The starting design is a nanobody that sits against a largely helical surface of its target, a hydroxylase from Chloroflexota.

Target sequence: MTNERSLDEKLLEEGADWIAEMVSEELGGFIPSELCDLVMQAELKIRTETGDLLMDHDSMAERIMEIFIADPEVPTQDGAVSAFIVREILHWEDEFRSMAGHPRRVRG

Starting nanobody: EVQLVESGGGLVQPGRSLTLSCAASGFTISDYIMGWYRQAPGKQRELVAAIRRSAPFYADSVKGRFTISRDNAKNSIYLQMNSLRPEDTALYYCAARPRSRPDQYWGQGTQVTVSS

The two are predicted to dock like this:
């Protein structure tokens, strides 16, 4: 009945700008919403392919960075995109989900 | 004791405006995620707008019409509702969410009715 991919896509669309603002304010720098989109799309792909819906944020960030480093269109070499930033985006995604009434559990 | 008190609801005609207020006591709102939710009869409560520090979020259904704001000196948040429509009719709740915790504090609600 409920399509989890469709719900995740709706939450991503609704929340990405706000998540980017929260991470930007927390880190004292500019984080574009396009990066948040890329992170959340990669996260969905990883959860779908591994079947691990409970994967912790540190492990998820490592896997997302492997994808980003292999992608020539993602600028990882100047530190603008790092595992630390990815993990902060994942944290604020979960805060947004909880605020919107669709919390997700992750390990540890 | 934590308390959130909403005010400013009422009956208005479509196209008109209202401002809702929420005064918080028992905590300082500065680092909380503050929000407005609404619940129409027979529907689930839904997020309308939220704000942390200076960054707002709006549900698509209200974007461009509603504005959330905060006044730390008055320990209050506001919802300016413009171009009101009958489908905005609902009981509007103020909510306060501690950063990094799932628990929320809720007000009692203030009714907004948009009718000809």
């Amino acid at each position: 009945m409920t399509n989890e991919r469709s719900l995740d896509e709706k939450l991503l669309e609704e929340g990405a700008d706000w998540i980017a603002e929260m991470v930007s304010e927390e880190l004292g720098g500019f984080i574009p919403s396009e990066l948040c989109d890329l992170v959340m799309q990669a996260e969905l792909k990883i959860r779908t392919e591994t079947g691990d819906l409970l994967m912790d944020h540190d492990s998820m960030a490592e896997r997302i960075m492997e994808i980003f480093i292999a992608d020539p269109e993602v600028p990882t070499q100047d530190g603008a995109v790092s595992a630390f930033i990815v993990r902060e985006i994942l944290h604020w995604e979960d805060e947004f989900r909880s605020m919107a009434g669709h919390p997700r559990r992750v390990r540890g | 004791e934590v308390q959130l008190v909403e005010s400013g609801g009422g009956l208005v005609q479509p196209g008109r405006s209202l401002t809702l207020s929420c005064a918080a006591s028992g905590f300082t709102i500065s680092d909380y995620i503050m929000g407005w939710y609404r619940q129409a009869p027979g529907k689930q409560r839904e997020l309308v707008a939220a704000i942390r520090r200076s960054a707002p979020f709006y549900a698509d259904s209200v974007k461009g019409r509603f504005t959330i704001s905060r006044d730390n000196a008055k320990n209050s948040i506001y919802l300016q509702m413009n171009s009101l429509r009958p489908e905005d009719t609902a009981l509007y709740y103020c909510a306060a969410r501690p950063r990094s915790r799932p628990d929320q504090y809720w007000g009692q609600g203030t009714q907004v009715t948009v009718s000809s």

Every structure and effect described here comes from computational prediction, not measurement. Residues are numbered sequentially along each chain, without an antibody numbering scheme.

The binder's Y37, L47 and A50 gather around target M99. In CDR2, F57 and R52 cover hydrophobic patches that include target W18 and W92, respectively. Binder R52, R53 and R99 form salt bridges with target E26, while R97 in CDR3 pairs with target E95. Each variant is built on, and compared with, the best design so far, called the working design.

## Variant 1

The backbone of binder A55 hydrogen-bonds to target W18, F57 lies against target E14, W18 and F96, and P102 has no steady contact. What does A55K+F57L+P102F do to the strength of the complex?

Result: It is predicted to weaken it greatly, and no reliable pose emerges. Losing the aromatic ring at 57 may matter, but the three effects cannot be separated.

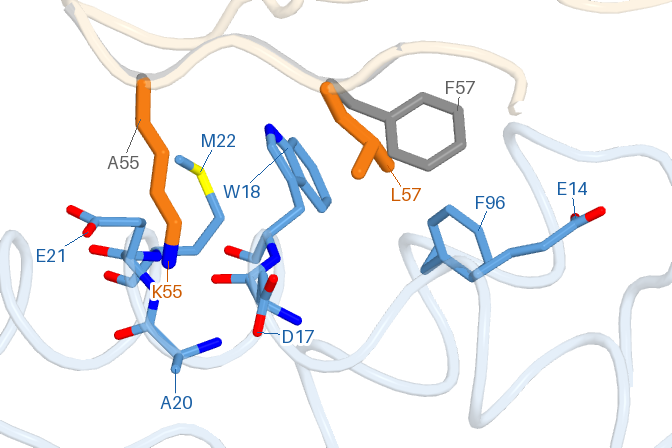
F57L and A55K overlaid on the earlier pose near target E14, W18 and F96, with old side chains gray, new ones orange and target residues blue. Only one of the repeated predictions is pictured each time, with dashes for its possible hydrogen bonds; some don't hold up in repeat predictions, and the text doesn't count them.

## Variant 2

Binder R52 and R99 pair with target E26, and R97 with target E95. R52 also rests on target M22 and W92. Is the R52I+R97Y+R99N variant going to bind worse?

Result: Yes, far worse in the prediction, which cannot place the binder with confidence. Removing three positive charges that face an acidic surface is a plausible cause.

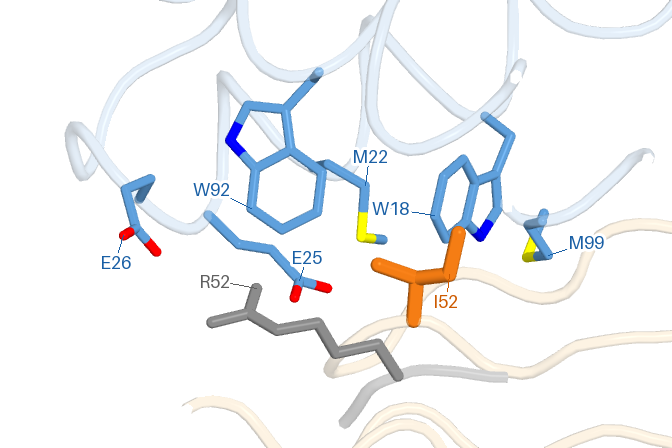
R52I overlaid on the earlier pose, beside target M22, E26 and W92.

## Variant 3

Besides pairing with target E95, binder R97 touches and hydrogen-bonds to target S98. Binder P102 has no regular partner. How does R97S+P102F alter the interaction?

Result: The modelled interaction is greatly diminished, and the pose is uncertain. Serine is probably too short to replace arginine, though losing the proline could also reshape CDR3.

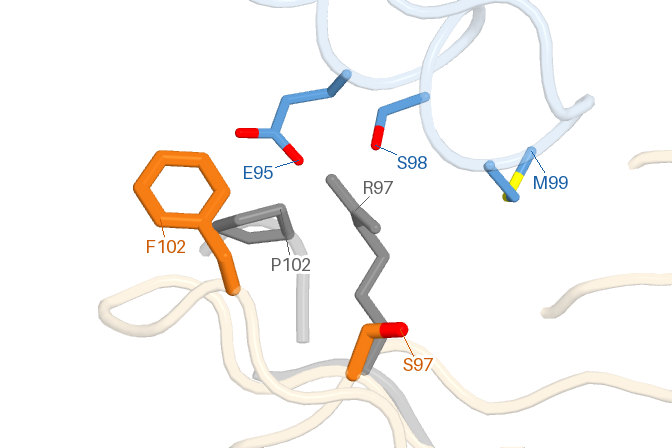
R97S and P102F overlaid on the earlier pose, near target E95, S98 and M99.

## Variant 4

S100, in the binder's CDR3, makes no lasting contact with the target. Does binding survive S100G intact?

Result: Yes, and predicted binding improves. The G100 backbone hydrogen-bonds to target E95, while neighboring R99 gains a hydrogen bond to target H91 and packing against H91 and W92. Glycine allows backbone angles that other residues disfavor, which may let the loop settle closer. S100G joins the working design.

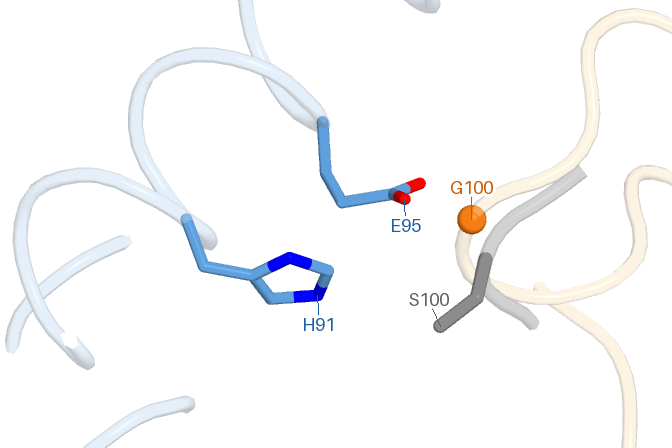
S100G beside target H91 and E95.

## Variant 5

Binder A55 now touches target E21 as well as bonding to W18, and the G100 backbone bonds to target E95. What does A55S+G100T do to affinity?

Result: It sharply reduces predicted affinity, leaving no dependable pose. Branched threonine may prevent the loop shape that glycine allows, although A55S could contribute.

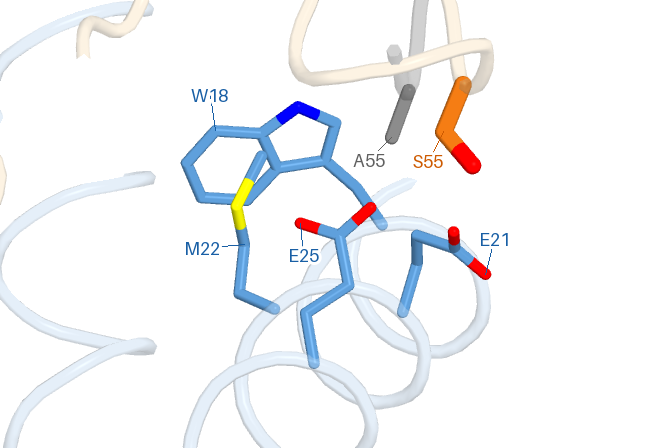
A55S near target W18, E21, M22 and E25.

## Variant 6

Binder R52 lies across target M22 and W92 and forms a salt bridge with E26. Does R52I alone improve binding?

Result: No, it makes predicted binding much worse, and the binder finds no clear placement. Isoleucine is hydrophobic, but its short, branched shape may lack the reach to cover both target M22 and W92.

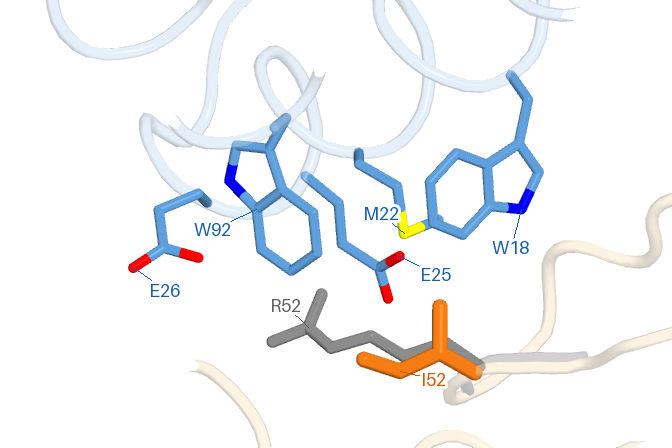
R52I near target M22, E26 and W92.

## Variant 7

In the working design, R53 only grazes target E25, while R97 rests on target S98 and hydrogen-bonds to its backbone. What does R53N+R97S do to the strength of the complex?

Result: The computed complex is much weaker, with no settled arrangement. Both variants containing R97S fare badly, suggesting a need for length or positive charge there, but neither isolates it.

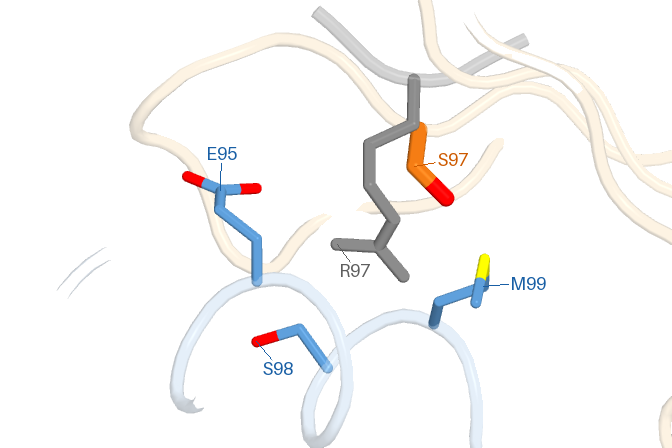
R97S near target E95, S98 and M99.

## Variant 8

Binder R53, with its glancing contact to target E25, now changes alone. Is the R53W variant going to bind worse?

Result: Yes, it is predicted to bind worse. W53 packs against target E25, binder I33 and Y37 gain packing on target M99 as A50 loses it, and the D60 backbone bonds to target E14. These gains may not repay the loss of a positive charge near target E25 and E26.

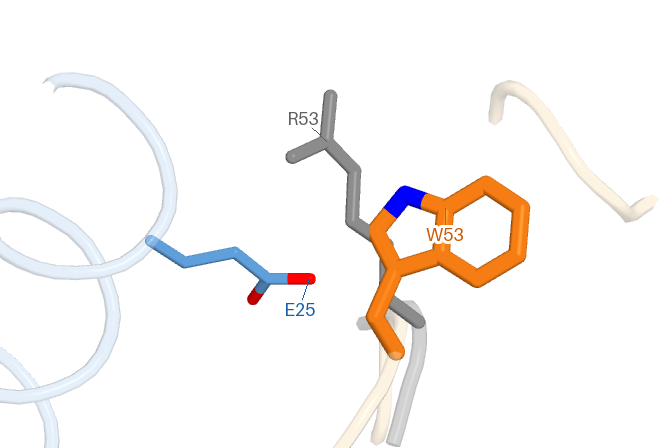
R53W beside target E25.

## Variant 9

Binder A55 contacts target W18 and E21, P56 brushes target W18, and G100 bonds to target E95. How does A55W+P56M+G100R alter the interaction?

Result: The predicted interaction is severely diminished, and no pose is trustworthy. Replacing both a proline and a glycine while adding bulk could distort the two contacting loops.

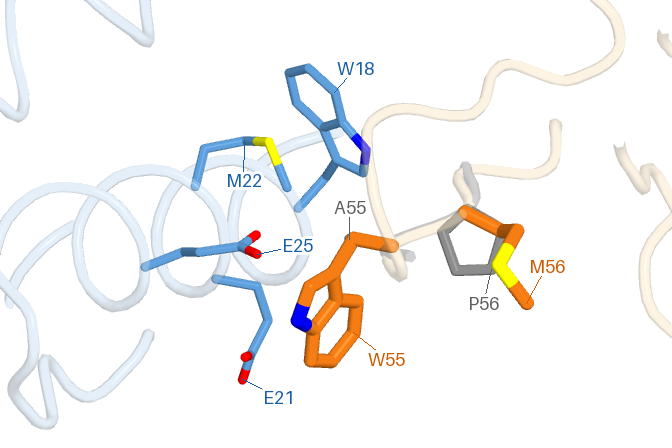
A55W and P56M near target W18, E21, M22 and E25.

## Variant 10

Binder R99 forms salt bridges with target E26 and E88, hydrogen-bonds to H91, and lies against H91 and W92. Does binding survive R99K intact?

Result: Yes, predicted binding is about the same. K99 keeps only the contacts with target E26 and W92, so the others appear dispensable. The working design retains R99.

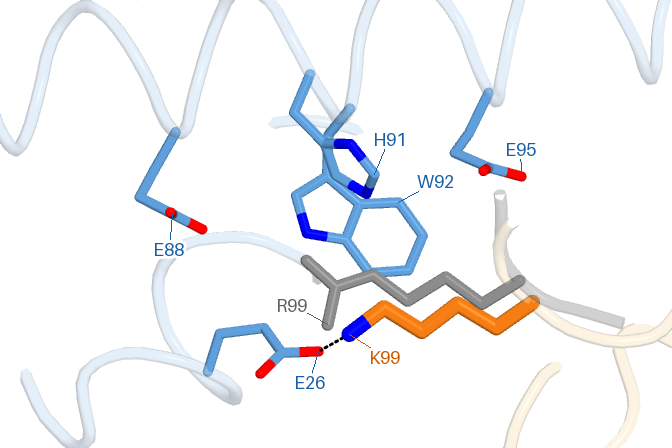
R99K among target E26, E88, H91 and W92.

## Variant 11

Binder R52 contacts target M22, W92 and E26, R97 holds target S98, and Q104 has no stable partner. What does R52Y+R97K+Q104F do to affinity?

Result: It raises predicted affinity. Y52 covers target M22 and W92 without the salt bridge, K97 pairs with target E95, and both K97 and F104 touch target S98. Binder I33 replaces A50 against target M99, and R99 stops packing on target H91. The tyrosine suggests that coverage matters more than charge at 52, though no substitution can claim the gain alone. All three are carried forward.

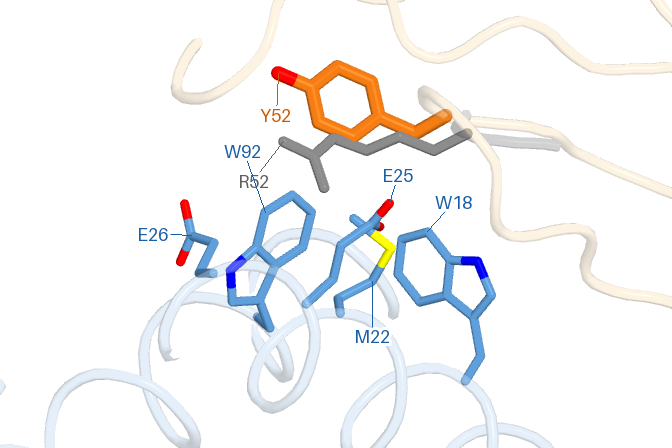
R52Y near target M22, E26 and W92.

## Variant 12

Binder R99 still pairs with target E26, bonds to H91 and rests on W92, whereas binder R101 has no consistent contact. Does R99I+R101S improve binding?

Result: Yes, predicted binding improves. I99 keeps just the packing on target W92, and S101 remains unengaged. Binder R53 now pairs with target E26, and A50 and F57 pick up target M99. Position 99 may need only to pack when R53 can supply the charge. Both substitutions enter the working design, their separate effects unknown.

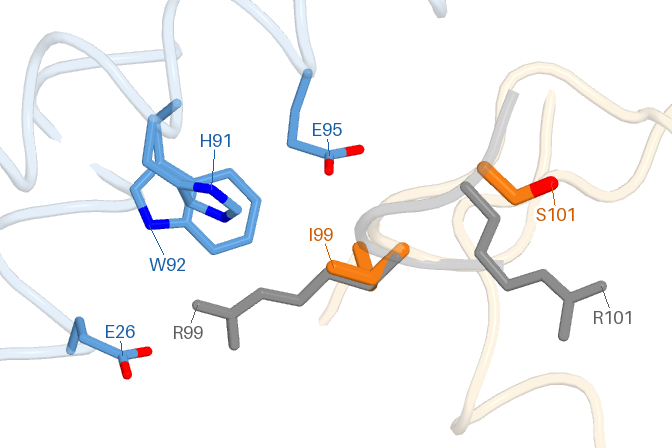
R99I and R101S with target E26, H91, W92 and E95.

## Variant 13

Binder F104 now leans on target M99. What does F104W do to the strength of the complex?

Result: It weakens the modelled complex. W104 still touches target M99, but the salt bridge from binder R53 to target E26 disappears. The larger ring may shift the binder enough to disturb CDR2.

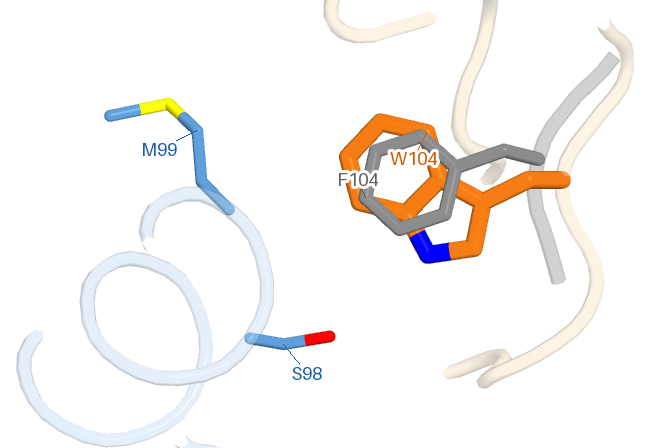
F104W beside target S98 and M99.

## Variant 14

Binder A55 bonds to target W18 and touches E21, while binder F104 sits on target M99. Is the A55K+F104K variant going to bind worse?

Result: No, it is expected to bind about equally. K55 keeps the backbone bond and lies along target M22 and E25. K104 touches target M99 and bonds to the S98 backbone. Binder I99 gains contact with target E95, while S54 loses its hydrogen bond to target E25. Lysine's hydrocarbon stem probably substitutes for the old packing. Neither substitution is kept.

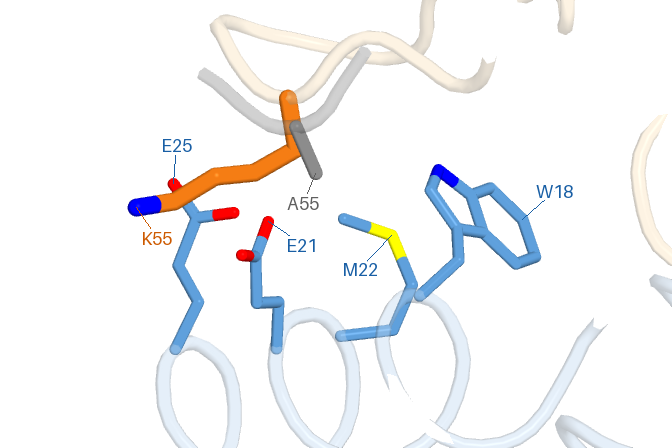
A55K near target W18, E21, M22 and E25.

## Variant 15

Binder R53 pairs with target E26, and F57 spans target E14, W18, F96 and M99. How does R53K+F57A alter the interaction?

Result: The predicted interaction is diminished. K53 merely skims target M22 and E25, A57 reaches only target W18, and L47 leaves target M99. Binder D60 gains a salt bridge with target R5 but approaches the like-charged E13. Lost aromatic packing and the lost bridge to target E26 could both contribute.

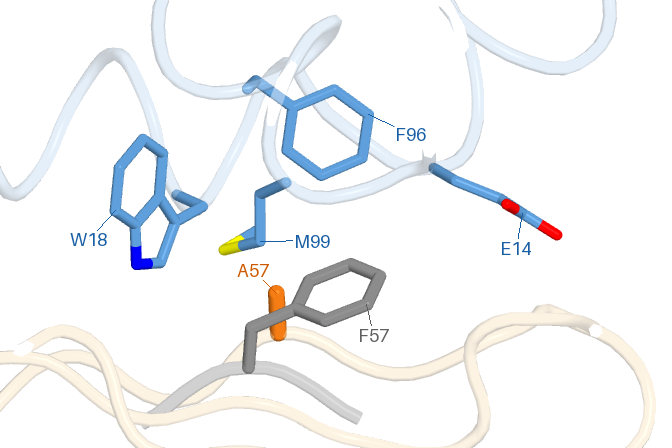
F57A among target E14, W18, F96 and M99.

## Variant 16

Binder A55 bonds to target W18, K97 pairs with target E95, and both K97 and F104 touch target M99. What does A55R+K97R+F104L do to affinity?

Result: It reduces computed affinity. R55 pairs with target E25 but loses the bond to W18. R97 keeps the bridge to target E95, yet neither it nor L104 packs on target M99. Binder R53 and S54 also release target E26 and E25. The new polar contacts apparently fail to offset these losses.

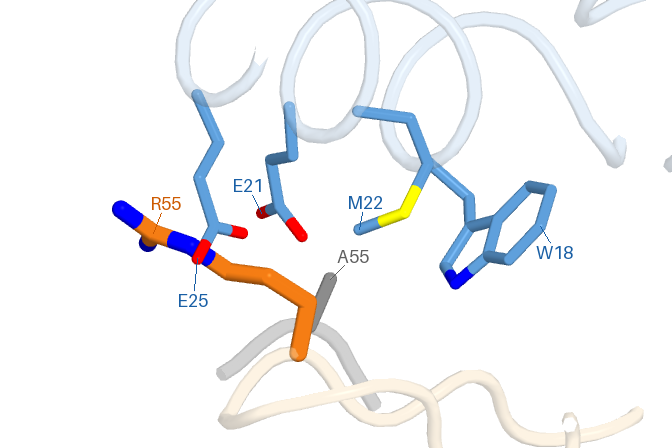
A55R near target W18, E21, M22 and E25.

## Variant 17

Binder F57 covers target E14, W18, F96 and M99, and A59 just reaches target E14. Does binding survive F57I+A59Y intact?

Result: No, predicted binding weakens greatly. I57 keeps all those partners except target E14, Y59 makes no steady contact, and L47 loses target A100. These modest changes do not explain so large a drop.

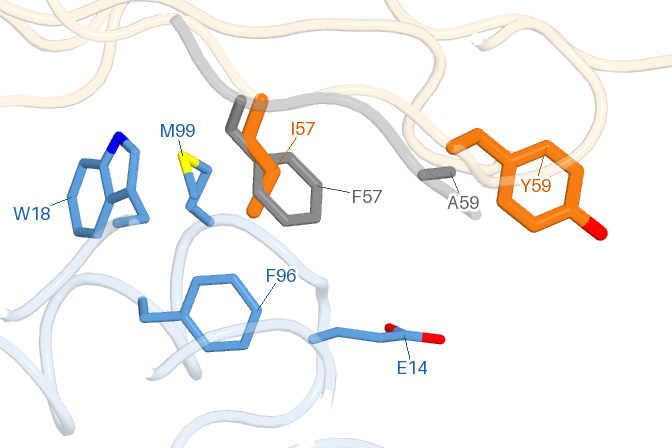
F57I and A59Y near target E14, W18, F96 and M99.

## Variant 18

I33, in the binder's CDR1, touches target M99, and I99 touches target W92. Does I33Y+I99R improve binding?

Result: No, it makes predicted binding far worse. Both contacts persist and R99 regains its bridge to target E26, so the contacts offer no explanation. Earlier working designs tolerate R99, which hints at crowding by Y33 without proving it.

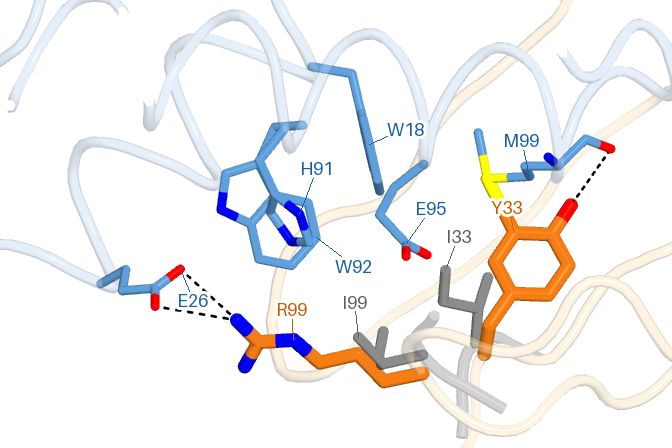
I33Y and I99R near target E26, W92 and M99.

## The best design and what the target favors

The best design overall is variant 12, which carries R52Y+R97K+R99I+S100G+R101S+Q104F. It ranks far above the start, and its interface is predicted with moderate confidence.

Final sequence: EVQLVESGGGLVQPGRSLTLSCAASGFTISDYIMGWYRQAPGKQRELVAAIYRSAPFYADSVKGRFTISRDNAKNSIYLQMNSLRPEDTALYYCAAKPIGSPDFYWGQGTQVTVSS

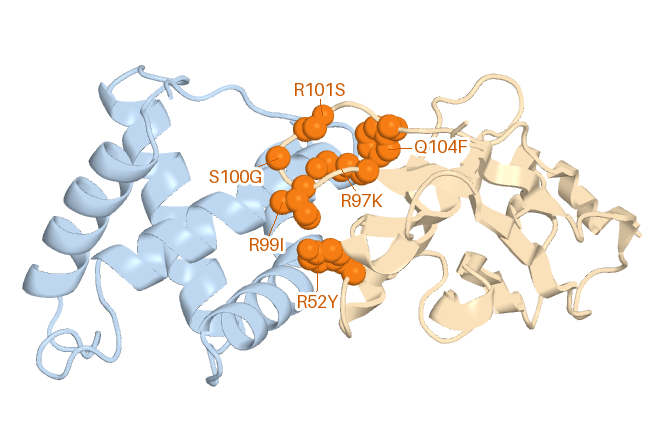
The whole final complex, with the target pale blue, the binder pale orange and side chains that differ from the start as orange spheres.

The predictions favor a binder that covers the target's exposed methionines and tryptophans. Binder I33, L47, A50 and F104 surround target M99, with Y37 bonding to its backbone. Phenylalanine at 57 covers target W18 and F96, tyrosine at 52 spans target M22 and W92, and isoleucine at 99 adds packing on that same tryptophan.

Around this core, they favor well-placed polar contacts: arginine at 53 for target E26, serine at 54 for target E25, and a long, positive side chain at 97 for target E95. Backbone hydrogen bonds come from position 55 and from position 100, where glycine is preferred. Lysines at 55 and 104 are tolerated together.

Single substitutions argue against isoleucine at 52 and tryptophan at 53 or 104. With less certainty, combined substitutions argue against serine at 97, a nonaromatic residue at 57, and added bulk at 33 or 100. An extra salt bridge does not guarantee better predicted binding, so the safer changes are those that preserve the hydrophobic fit.